The target is an N-acetyltransferase domain-containing protein.

Target sequence: MTTAATGAAASDEPAAAPHTEGFTVRRATAEDLPEIVAMLADDPLGATRESPDDPAPYREAFARIDADPNQHLVVAERDGRTVGTLQLTVIPGLSRRGASRALIEAVRIHADARGSGLGTQLITWAIDEAGRQGCALVQLTSDATRVEAHRFYERLGFEASHLGFKKPLT

Starting nanobody (VHH), numbered sequentially along the chain: QLQLVESGGGLVQAGGSLRLSCTASGSTNSMGWFRQGPGKEREFVAYIYFVGGSTYYADSVKGRFTISRDNAKNTLYLQMNSLKSEDTAVYYCAAGGRRGERWTFVWGKGTRVTVSS

This is the structural model for those sequences.
């Protein structure tokens, strides 16, 4: 019994992938700080907490971050343009048989690039890097009122399994 | 130069199954599947992390899709069961790879999956 070929189905030819090149993540340099701070300030809460016109605190903080082997401040680039930023902290741990974990903070996608799926790619980098660093888990916190951000992280496999407690010291 | 080639897409009835394959032509640290449905952004489906073997799935596919890897063949698989019309998309293999001080996310050309009712 020969296999009868059904008539030509709709083409299985894949669509050309948009942005088949171009998304990369690299360590931030001091020259990136103006754009990073601008992305942090482009946010209702960030606009009240950041001072993009005063670079000195950011340069001082960057020097400490850049010198710390457990600190990974990065920029994401697409087609030579900065499109995002993220800070990943590796936290050595003694409990759980010495397991390390990673903390994701300060995730931003440039306003001109939002809605293009780049957040997923940037978080995928963070998960990959946490594993390369030997971490047993990667974690983050998100403001309790940011329901859309919560849904985004849940779609990527993060679980809201714990409460975050903060006590201001200043 | 890393290249990724997907195969296994096609037309399938709702409730059916398909297995996608992706062969890598170079070394990677992690691989996964993303998809882009009509009029939608490309979205995460499943990812496998080579060190430790951890896997992650989008909520919409948990329990229905299984990601796996044949290390000897440098091939990534996605077993898709209980397919729904919402699973209709172009499925892209993706891999994270480090070159020097840069991490680059590499995409395959994609393979189309159409789920009919």
């Amino acid at each position: 019994m020969t296999t009868a070929a059904t008539g030509a189905a709709a083409s299985d030819e894949p669509a050309a992938a948009p942005h088949t090149e171009g998304f990369t993540v690299r360590r931030a340099t001091a020259e990136d700080l103006p754009e990073i701070v601008a992305m942090l300030a482009d946010d209702p809460l960030g606009a009240t907490r950041e001072s993009p016109d005063d670079p000195a605190p950011y340069r001082e903080a960057f020097a400490r971050i850049d010198a710390d082997p457990n600190q990974h401040l990065v920029v994401a680039e697409r087609d030579g343009r900065t499109v995002g930023t993220l800070q990943l902290t590796v936290i050595p741990g003694l409990s759980r048989r010495g397991a390390s974990r990673a903390l994701i903070e300060a995730v931003r996608i440039h306003a001109d690039a939002r809605g293009s799926g780049l957040g997923t790619q940037l978080i995928t980098w963070a998960i990959d890097e946490a594993g390369r660093q030997g971490c047993a888990l990667v974690q983050l916190t998100s403001d309790a009122t940011r329901v859309e951000a919560h849904r985004f992280y849940e779609r990527l496999g993060f679980e809201a399994s714990h409460l975050g407690f903060k006590k201001p010291l200043t | 130069q890393l290249q990724l080639v997907e195969s296994g897409g096609g037309l399938v009835q709702a409730g059916g199954s398909l297995r996608l394959s992706c062969t890598a032509s170079g070394s990677t640290n992690s691989m996964g599947w993303f998809r882009q449905g009509p009029g939608k952004e490309r979205e995460f489906v499943a990812y496998i992390y080579f060190v430790g073997g951890s896997t992650y799935y989008a909520d919409s596919v948990k329990g229905r899709f299984t990601i796996s890897r044949d290390n000897a063949k440098n091939t990534l698989y996605l077993q898709m069961n209980s397919l729904k019309s919402e699973d209709t998309a172009v499925y892209y293999c993706a891999a994270g790879g480090r070159r020097g001080e840069r991490w680059t996310f590499v995409w395959g050309k994609g393979t189309r999956v159409t789920v009919s009712s």

All structures and binding outcomes described here were computed, and none was measured.

## Mutant 1: Tyr49, Glu101 and Trp103

Tyr49→Trp/Glu101→Met/Trp103→Met made the modelled interaction far weaker than that of the starting nanobody, which remained the parent sequence. Trp103, in the binder's CDR3, had rested against target Val25, Thr124 and Trp125, with a backbone hydrogen bond to Val25 and another hydrogen bond to Asp128. Tyr49, in CDR2, had covered Ile127, Asp128 and Gly131 on a target helix, while Glu101 was peripheral. The mutant could not be placed reliably, and no single swap could be blamed.

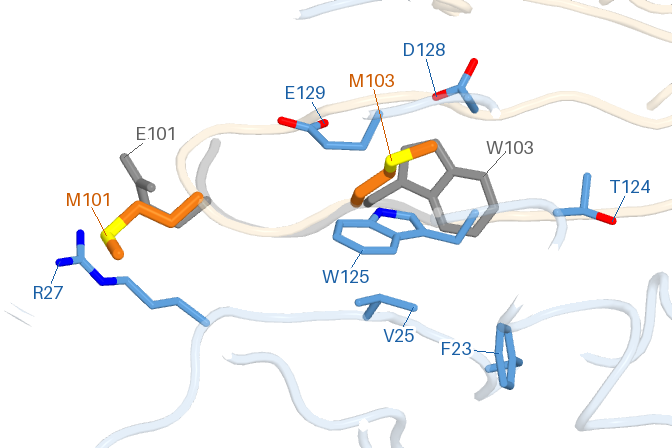
Trp103→Met and Glu101→Met near target Val25, Arg27 and Trp125, with old side chains gray, new ones orange and target residues blue. Here and below, any dashes link polar atoms that lie close in one sampled model; some don't hold up in repeat predictions, and the text doesn't count them.

## Mutant 2: Arginine at 103

Trp103→Arg alone was far less likely to bind, by the model. The tryptophan had spanned the target strand carrying Val25 and the helix carrying Trp125. No dependable complex emerged, but a flexible, charged side chain was presumably a poor substitute for a broad ring on that partly nonpolar surface.

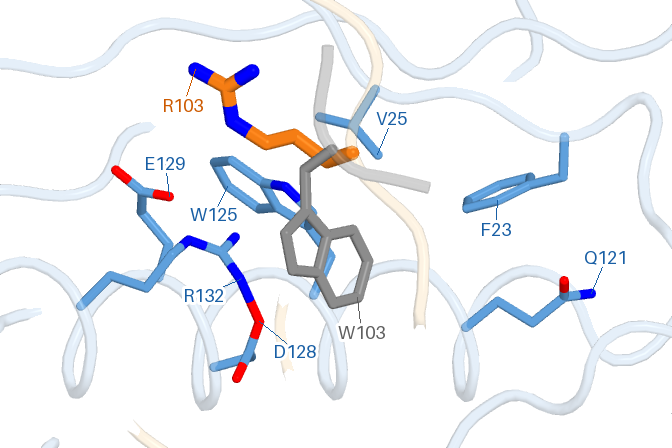
Trp103→Arg among target Val25, Trp125, Asp128 and Glu129.

## Mutant 3: Tyrosine at 103

With Trp103→Tyr the modelled interaction got weaker, though less severely than with arginine. Tyrosine kept an aromatic face and a hydrogen-bond donor, but may have been too small to cover target Val25, Thr124 and Trp125 together. Its actual contacts were uncertain.

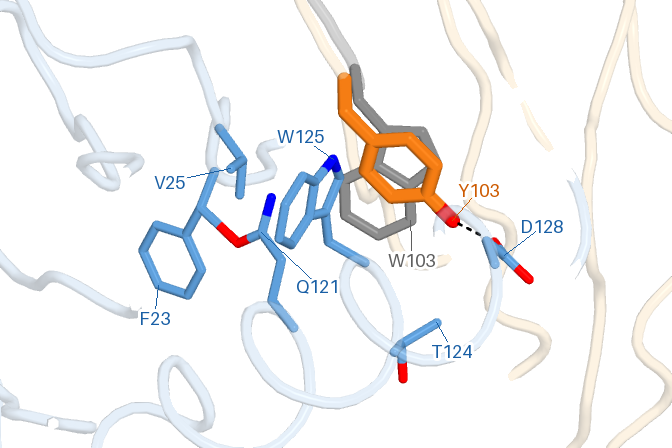
Trp103→Tyr beside target Val25, Thr124, Trp125 and Asp128.

## Mutant 4: Aspartate at 47

Tyr47→Asp was inferior to the parent sequence by the score. The tyrosine, at the edge of CDR2, had leaned against Thr124 on the target helix. The mutant had no trustworthy binding geometry, though the cost of stripping water from a carboxylate at the interface was one plausible reason for the loss.

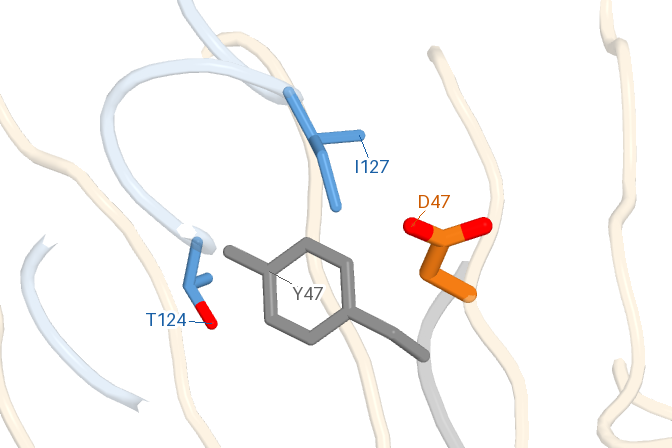
Tyr47→Asp next to target Thr124 and Ile127.

## Mutant 5: Tyr47, Tyr49 and Arg98

The model rated Tyr47→Lys/Tyr49→Ile/Arg98→Gly less likely to bind. These swaps removed two rings from along the target helix, as well as the salt bridge between Arg98 in CDR3 and target Glu129. With no reliable structure for the mutant, their effects could not be separated.

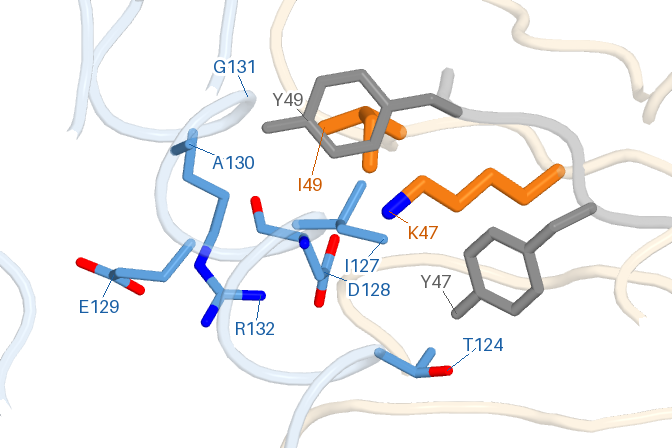
Tyr49→Ile and Tyr47→Lys along target Thr124, Ile127, Asp128 and Gly131.

## Mutant 6: Aspartate at 101

Glu101→Asp left the modelled interaction about the same and was not carried forward. Either acid only grazed target Val25, Arg26 and Arg27, so shortening this CDR3 side chain while keeping its charge probably mattered little. The nanobody shifted and its Tyr49 lost contact with target Asp128, at no evident cost.

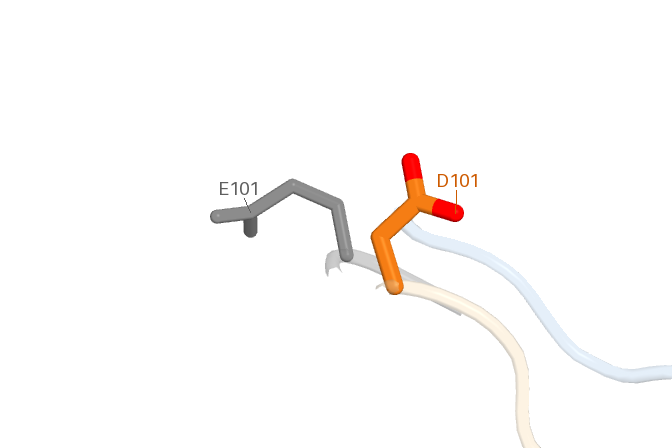
Glu101→Asp, with no target residue near enough to be drawn.

## Mutant 7: Histidine at 103

By the score, Trp103→His was far inferior to the parent sequence, and its placement was uncertain. Histidine, like tryptophan, has a ring nitrogen that could donate a hydrogen bond to target Asp128, but it offers much less nonpolar surface. Together with the arginine and tyrosine mutants, this suggested that the site depended on a large hydrophobic ring.

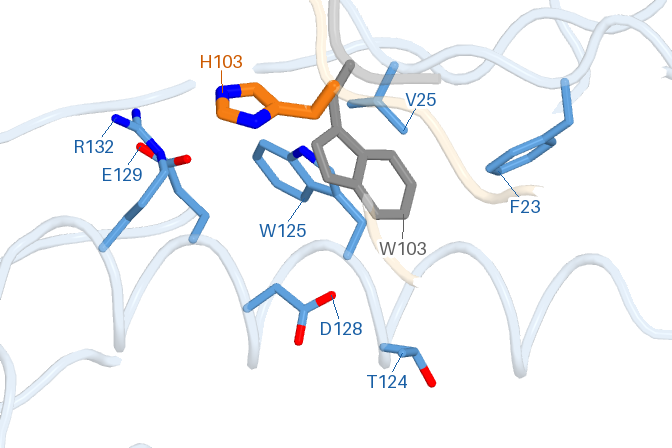
Trp103→His with target Val25, Thr124, Trp125 and Asp128.

## Mutant 8: Arg98 and Phe105

Arg98→Phe/Phe105→Leu was about as likely to bind as the parent sequence, by the model, and neither swap was kept. Phe98 gave up the salt bridge to target Glu129 but lay against target Arg132, where the old arginine had faced a like charge. Leu105, late in CDR3, still met target Gln121 and Thr124, and a shift brought binder Arg102 into closer contact with target Thr24. Gains and losses may have cancelled.

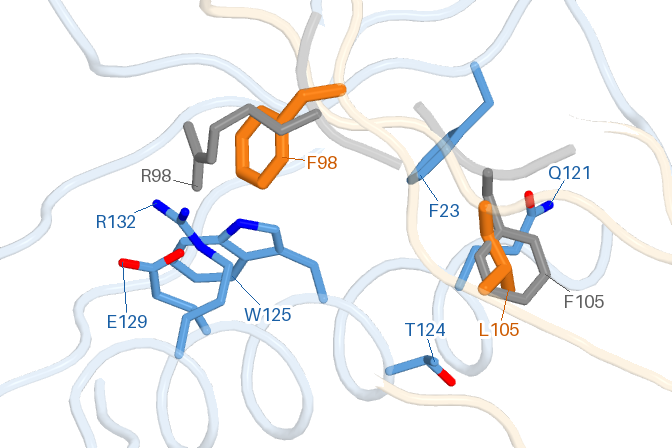
Phe105→Leu and Arg98→Phe near target Gln121, Thr124, Glu129 and Arg132.

## Mutant 9: Tyr49, Arg102 and Trp103

The modelled interaction became much weaker with Tyr49→His/Arg102→Asn/Trp103→Leu, and no convincing complex formed. Besides the two large rings, the mutant lost the CDR3 arginine that had hydrogen-bonded to target Thr24 and formed a salt bridge with target Glu77. Judging by the single swaps at 103, losing the tryptophan could have been enough, though the other two may have contributed.

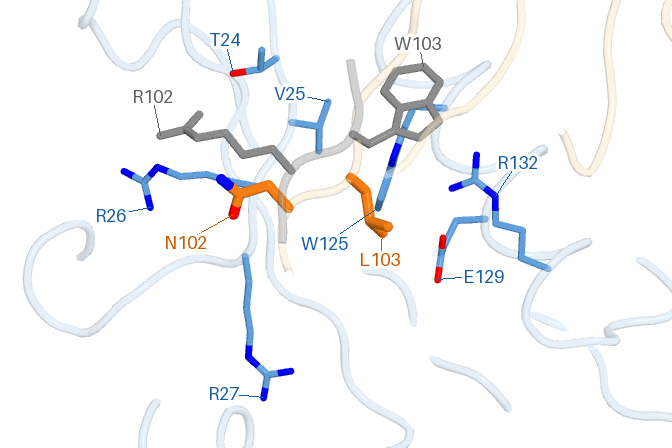
Trp103→Leu and Arg102→Asn beside target Thr24, Val25, Arg26 and Trp125.

## Mutant 10: Glutamine at 47

Tyr47→Gln came out roughly level by the score, so the parent sequence stood. Gln47 only brushed target Thr124. As the nanobody moved, its Phe44 reached target Arg155 and its Tyr56 reached target Gly157, while its Tyr49 left target Gly131. The ring at 47 thus seemed dispensable, and the earlier trouble with aspartate may have come from its charge or shorter reach.

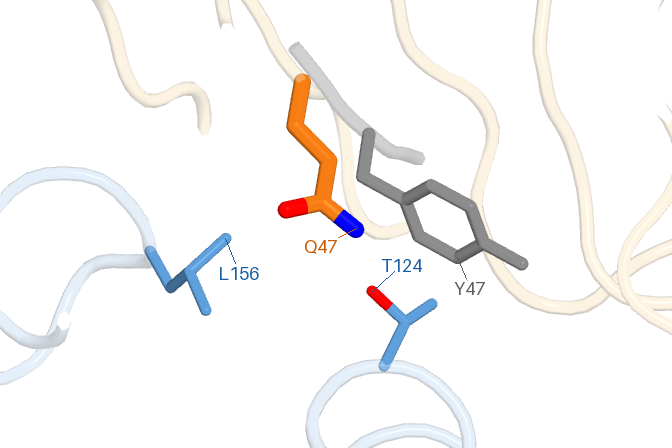
Tyr47→Gln with target Thr124 and Leu156.

## Mutant 11: Gly96 and Phe105

Gly96→Ser/Phe105→Ile weakened the modelled interaction. Gly96, early in CDR3, had made only glancing contact with target Asp128, while Phe105 had sat against target Gln121 and Thr124. Serine might have constrained the loop, or the β-branched isoleucine might have fitted poorly, but the predicted complex was too uncertain to tell.

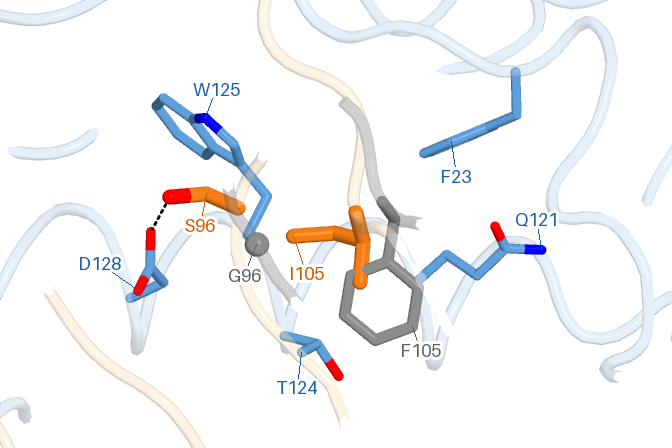
Phe105→Ile and Gly96→Ser near target Phe23, Gln121, Thr124 and Asp128.

## Mutant 12: Phenylalanine at 49

Tyr49→Phe strengthened the modelled interaction, and this mutant became the parent sequence. The ring stayed on target Ile127 and Asp128 but exchanged Gly131 for Thr124. In the shifted complex, binder Tyr56 met target Leu156 and Gly157, and binder Thr104 gained a hydrogen bond to the backbone of target Phe23. The tyrosine hydroxyl had made no hydrogen bond to the target, so removing it probably let the ring settle against the helix without burying a polar group.

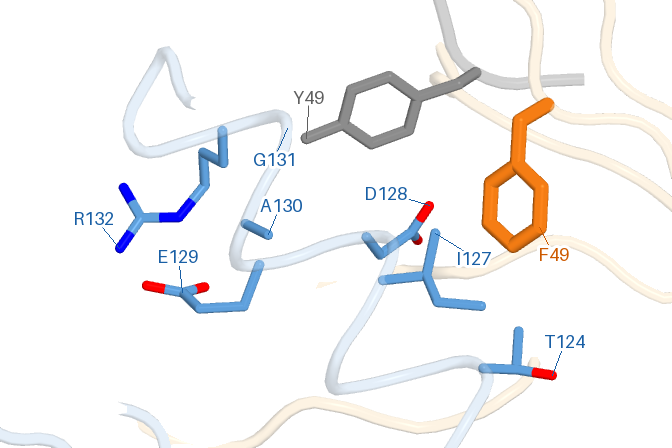
Tyr49→Phe along target Thr124, Ile127, Asp128 and Gly131.

## Mutant 13: Glycine at 102

Arg102→Gly was less likely to bind than the new parent sequence, by the model, and was dropped. The arginine had bonded to target Thr24 and Glu77 and lain alongside target Arg26 despite their shared charge. Glycine merely skimmed target Val25 and Arg26, and a new contact between binder Trp107 and target His19 did not compensate. The arginine's bonds apparently outweighed the repulsion, although glycine may also have loosened the loop.

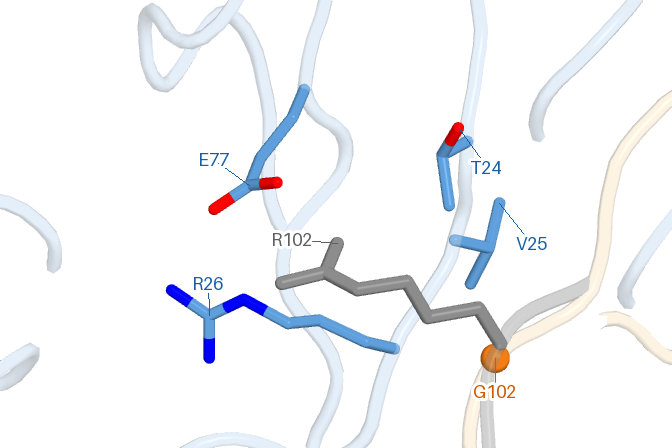
Arg102→Gly beside target Thr24, Val25, Arg26 and Glu77.

## Mutant 14: Tyr56 and Phe105

Tyr56→Met/Phe105→Leu was superior by the score, and both swaps joined Phe49 in the parent sequence. Met56, on the strand following the CDR2 loop, kept contact with target Leu156 but lost Gly157. Leu105 kept target Gln121 but lost Thr124, and the nanobody shifted. A flexible, nonpolar methionine is a reasonable partner for leucine, but the contacts did not explain the gain, and neither swap was tested alone.

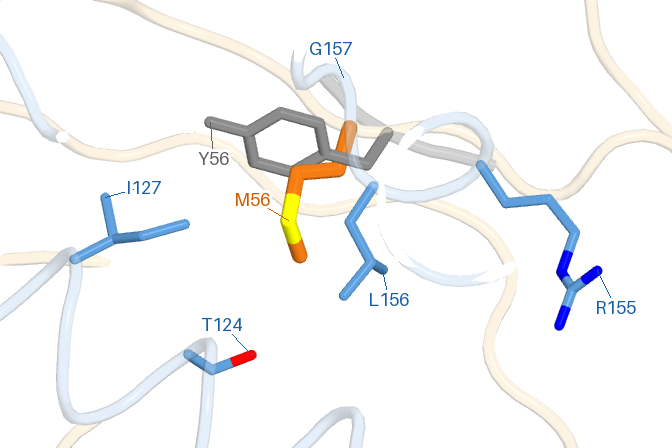
Tyr56→Met near target Ile127, Arg155, Leu156 and Gly157.

## Mutant 15: Gly97, Arg98 and Leu105

With Gly97→Ser/Arg98→Tyr/Leu105→Phe the modelled interaction got stronger, and all three swaps were kept. Tyr98 hydrogen-bonded to target Trp125 and Glu129 and rested against target Arg132, replacing a salt bridge that had come with a like charge nearby. Its hydroxyl offered bonding that phenylalanine at this position could not.

The restored Phe105 touched target Phe23 and Gln121 and formed a backbone hydrogen bond with Phe23. Ser97 had no persistent contact with the target. Elsewhere, binder Phe34 took over from Phe44 against target Thr120, and binder Thr104 lost its bond to target Phe23. The new contacts at 98 and 105 were both plausible contributors, but the gain belonged to the three swaps together.

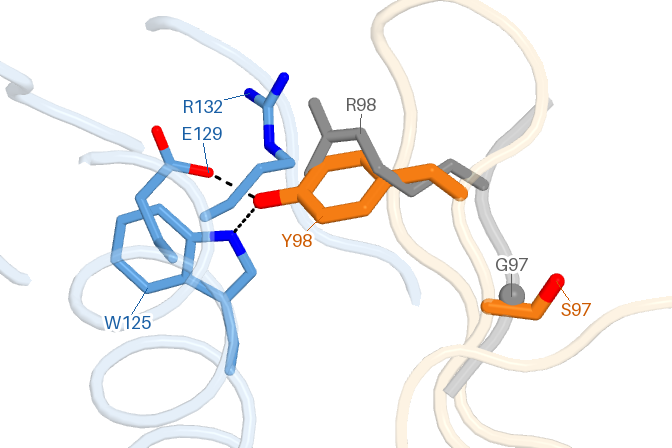
Arg98→Tyr and Gly97→Ser with target Trp125, Glu129 and Arg132.

## What the predictions favored

The best design of the series carried Tyr49→Phe/Tyr56→Met/Gly97→Ser/Arg98→Tyr. It was far superior to the starting nanobody by the score, and its interface was predicted with confidence.

Final sequence: QLQLVESGGGLVQAGGSLRLSCTASGSTNSMGWFRQGPGKEREFVAYIFFVGGSTMYADSVKGRFTISRDNAKNTLYLQMNSLKSEDTAVYYCAAGSYRGERWTFVWGKGTRVTVSS

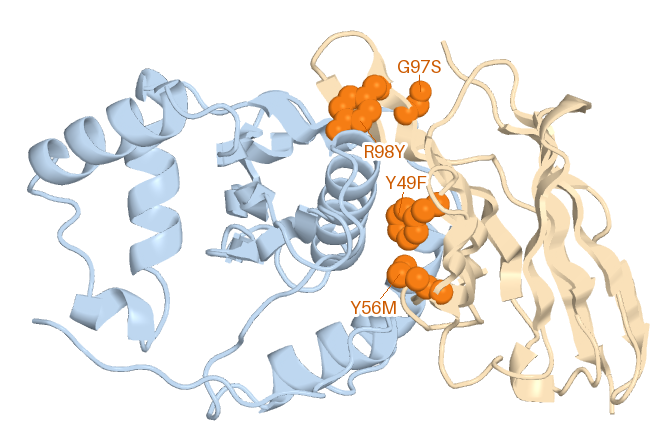
The whole final complex, with the target pale blue, the binder pale orange and the side chains that differ from the start as orange spheres.

The predictions favored a binder that covered the target helix from Thr120 to Arg132 while its CDR3 backbone paired with the neighboring target strand at Phe23 and Val25. Binder Trp103 joined those two surfaces, and every mutant that replaced it fared worse. Beside it, Arg102 supplied a long, positive side chain that reached target Thr24 and Glu77, while binder Ser30 hydrogen-bonded to target Asp128.

Around that core, the model preferred phenylalanine to tyrosine at binder position 49. The best combination also had a nonpolar methionine at 56 against target Leu156, a hydrogen-bonding aromatic at 98 and phenylalanine at 105, where leucine was also tolerated. Those three preferences rested only on combined swaps. Glutamine at 47 and aspartate at 101 made little difference.

The predictions argued against a smaller or charged side chain at binder position 103, against cutting Arg102 down to glycine, and against placing aspartate at 47 opposite the target helix.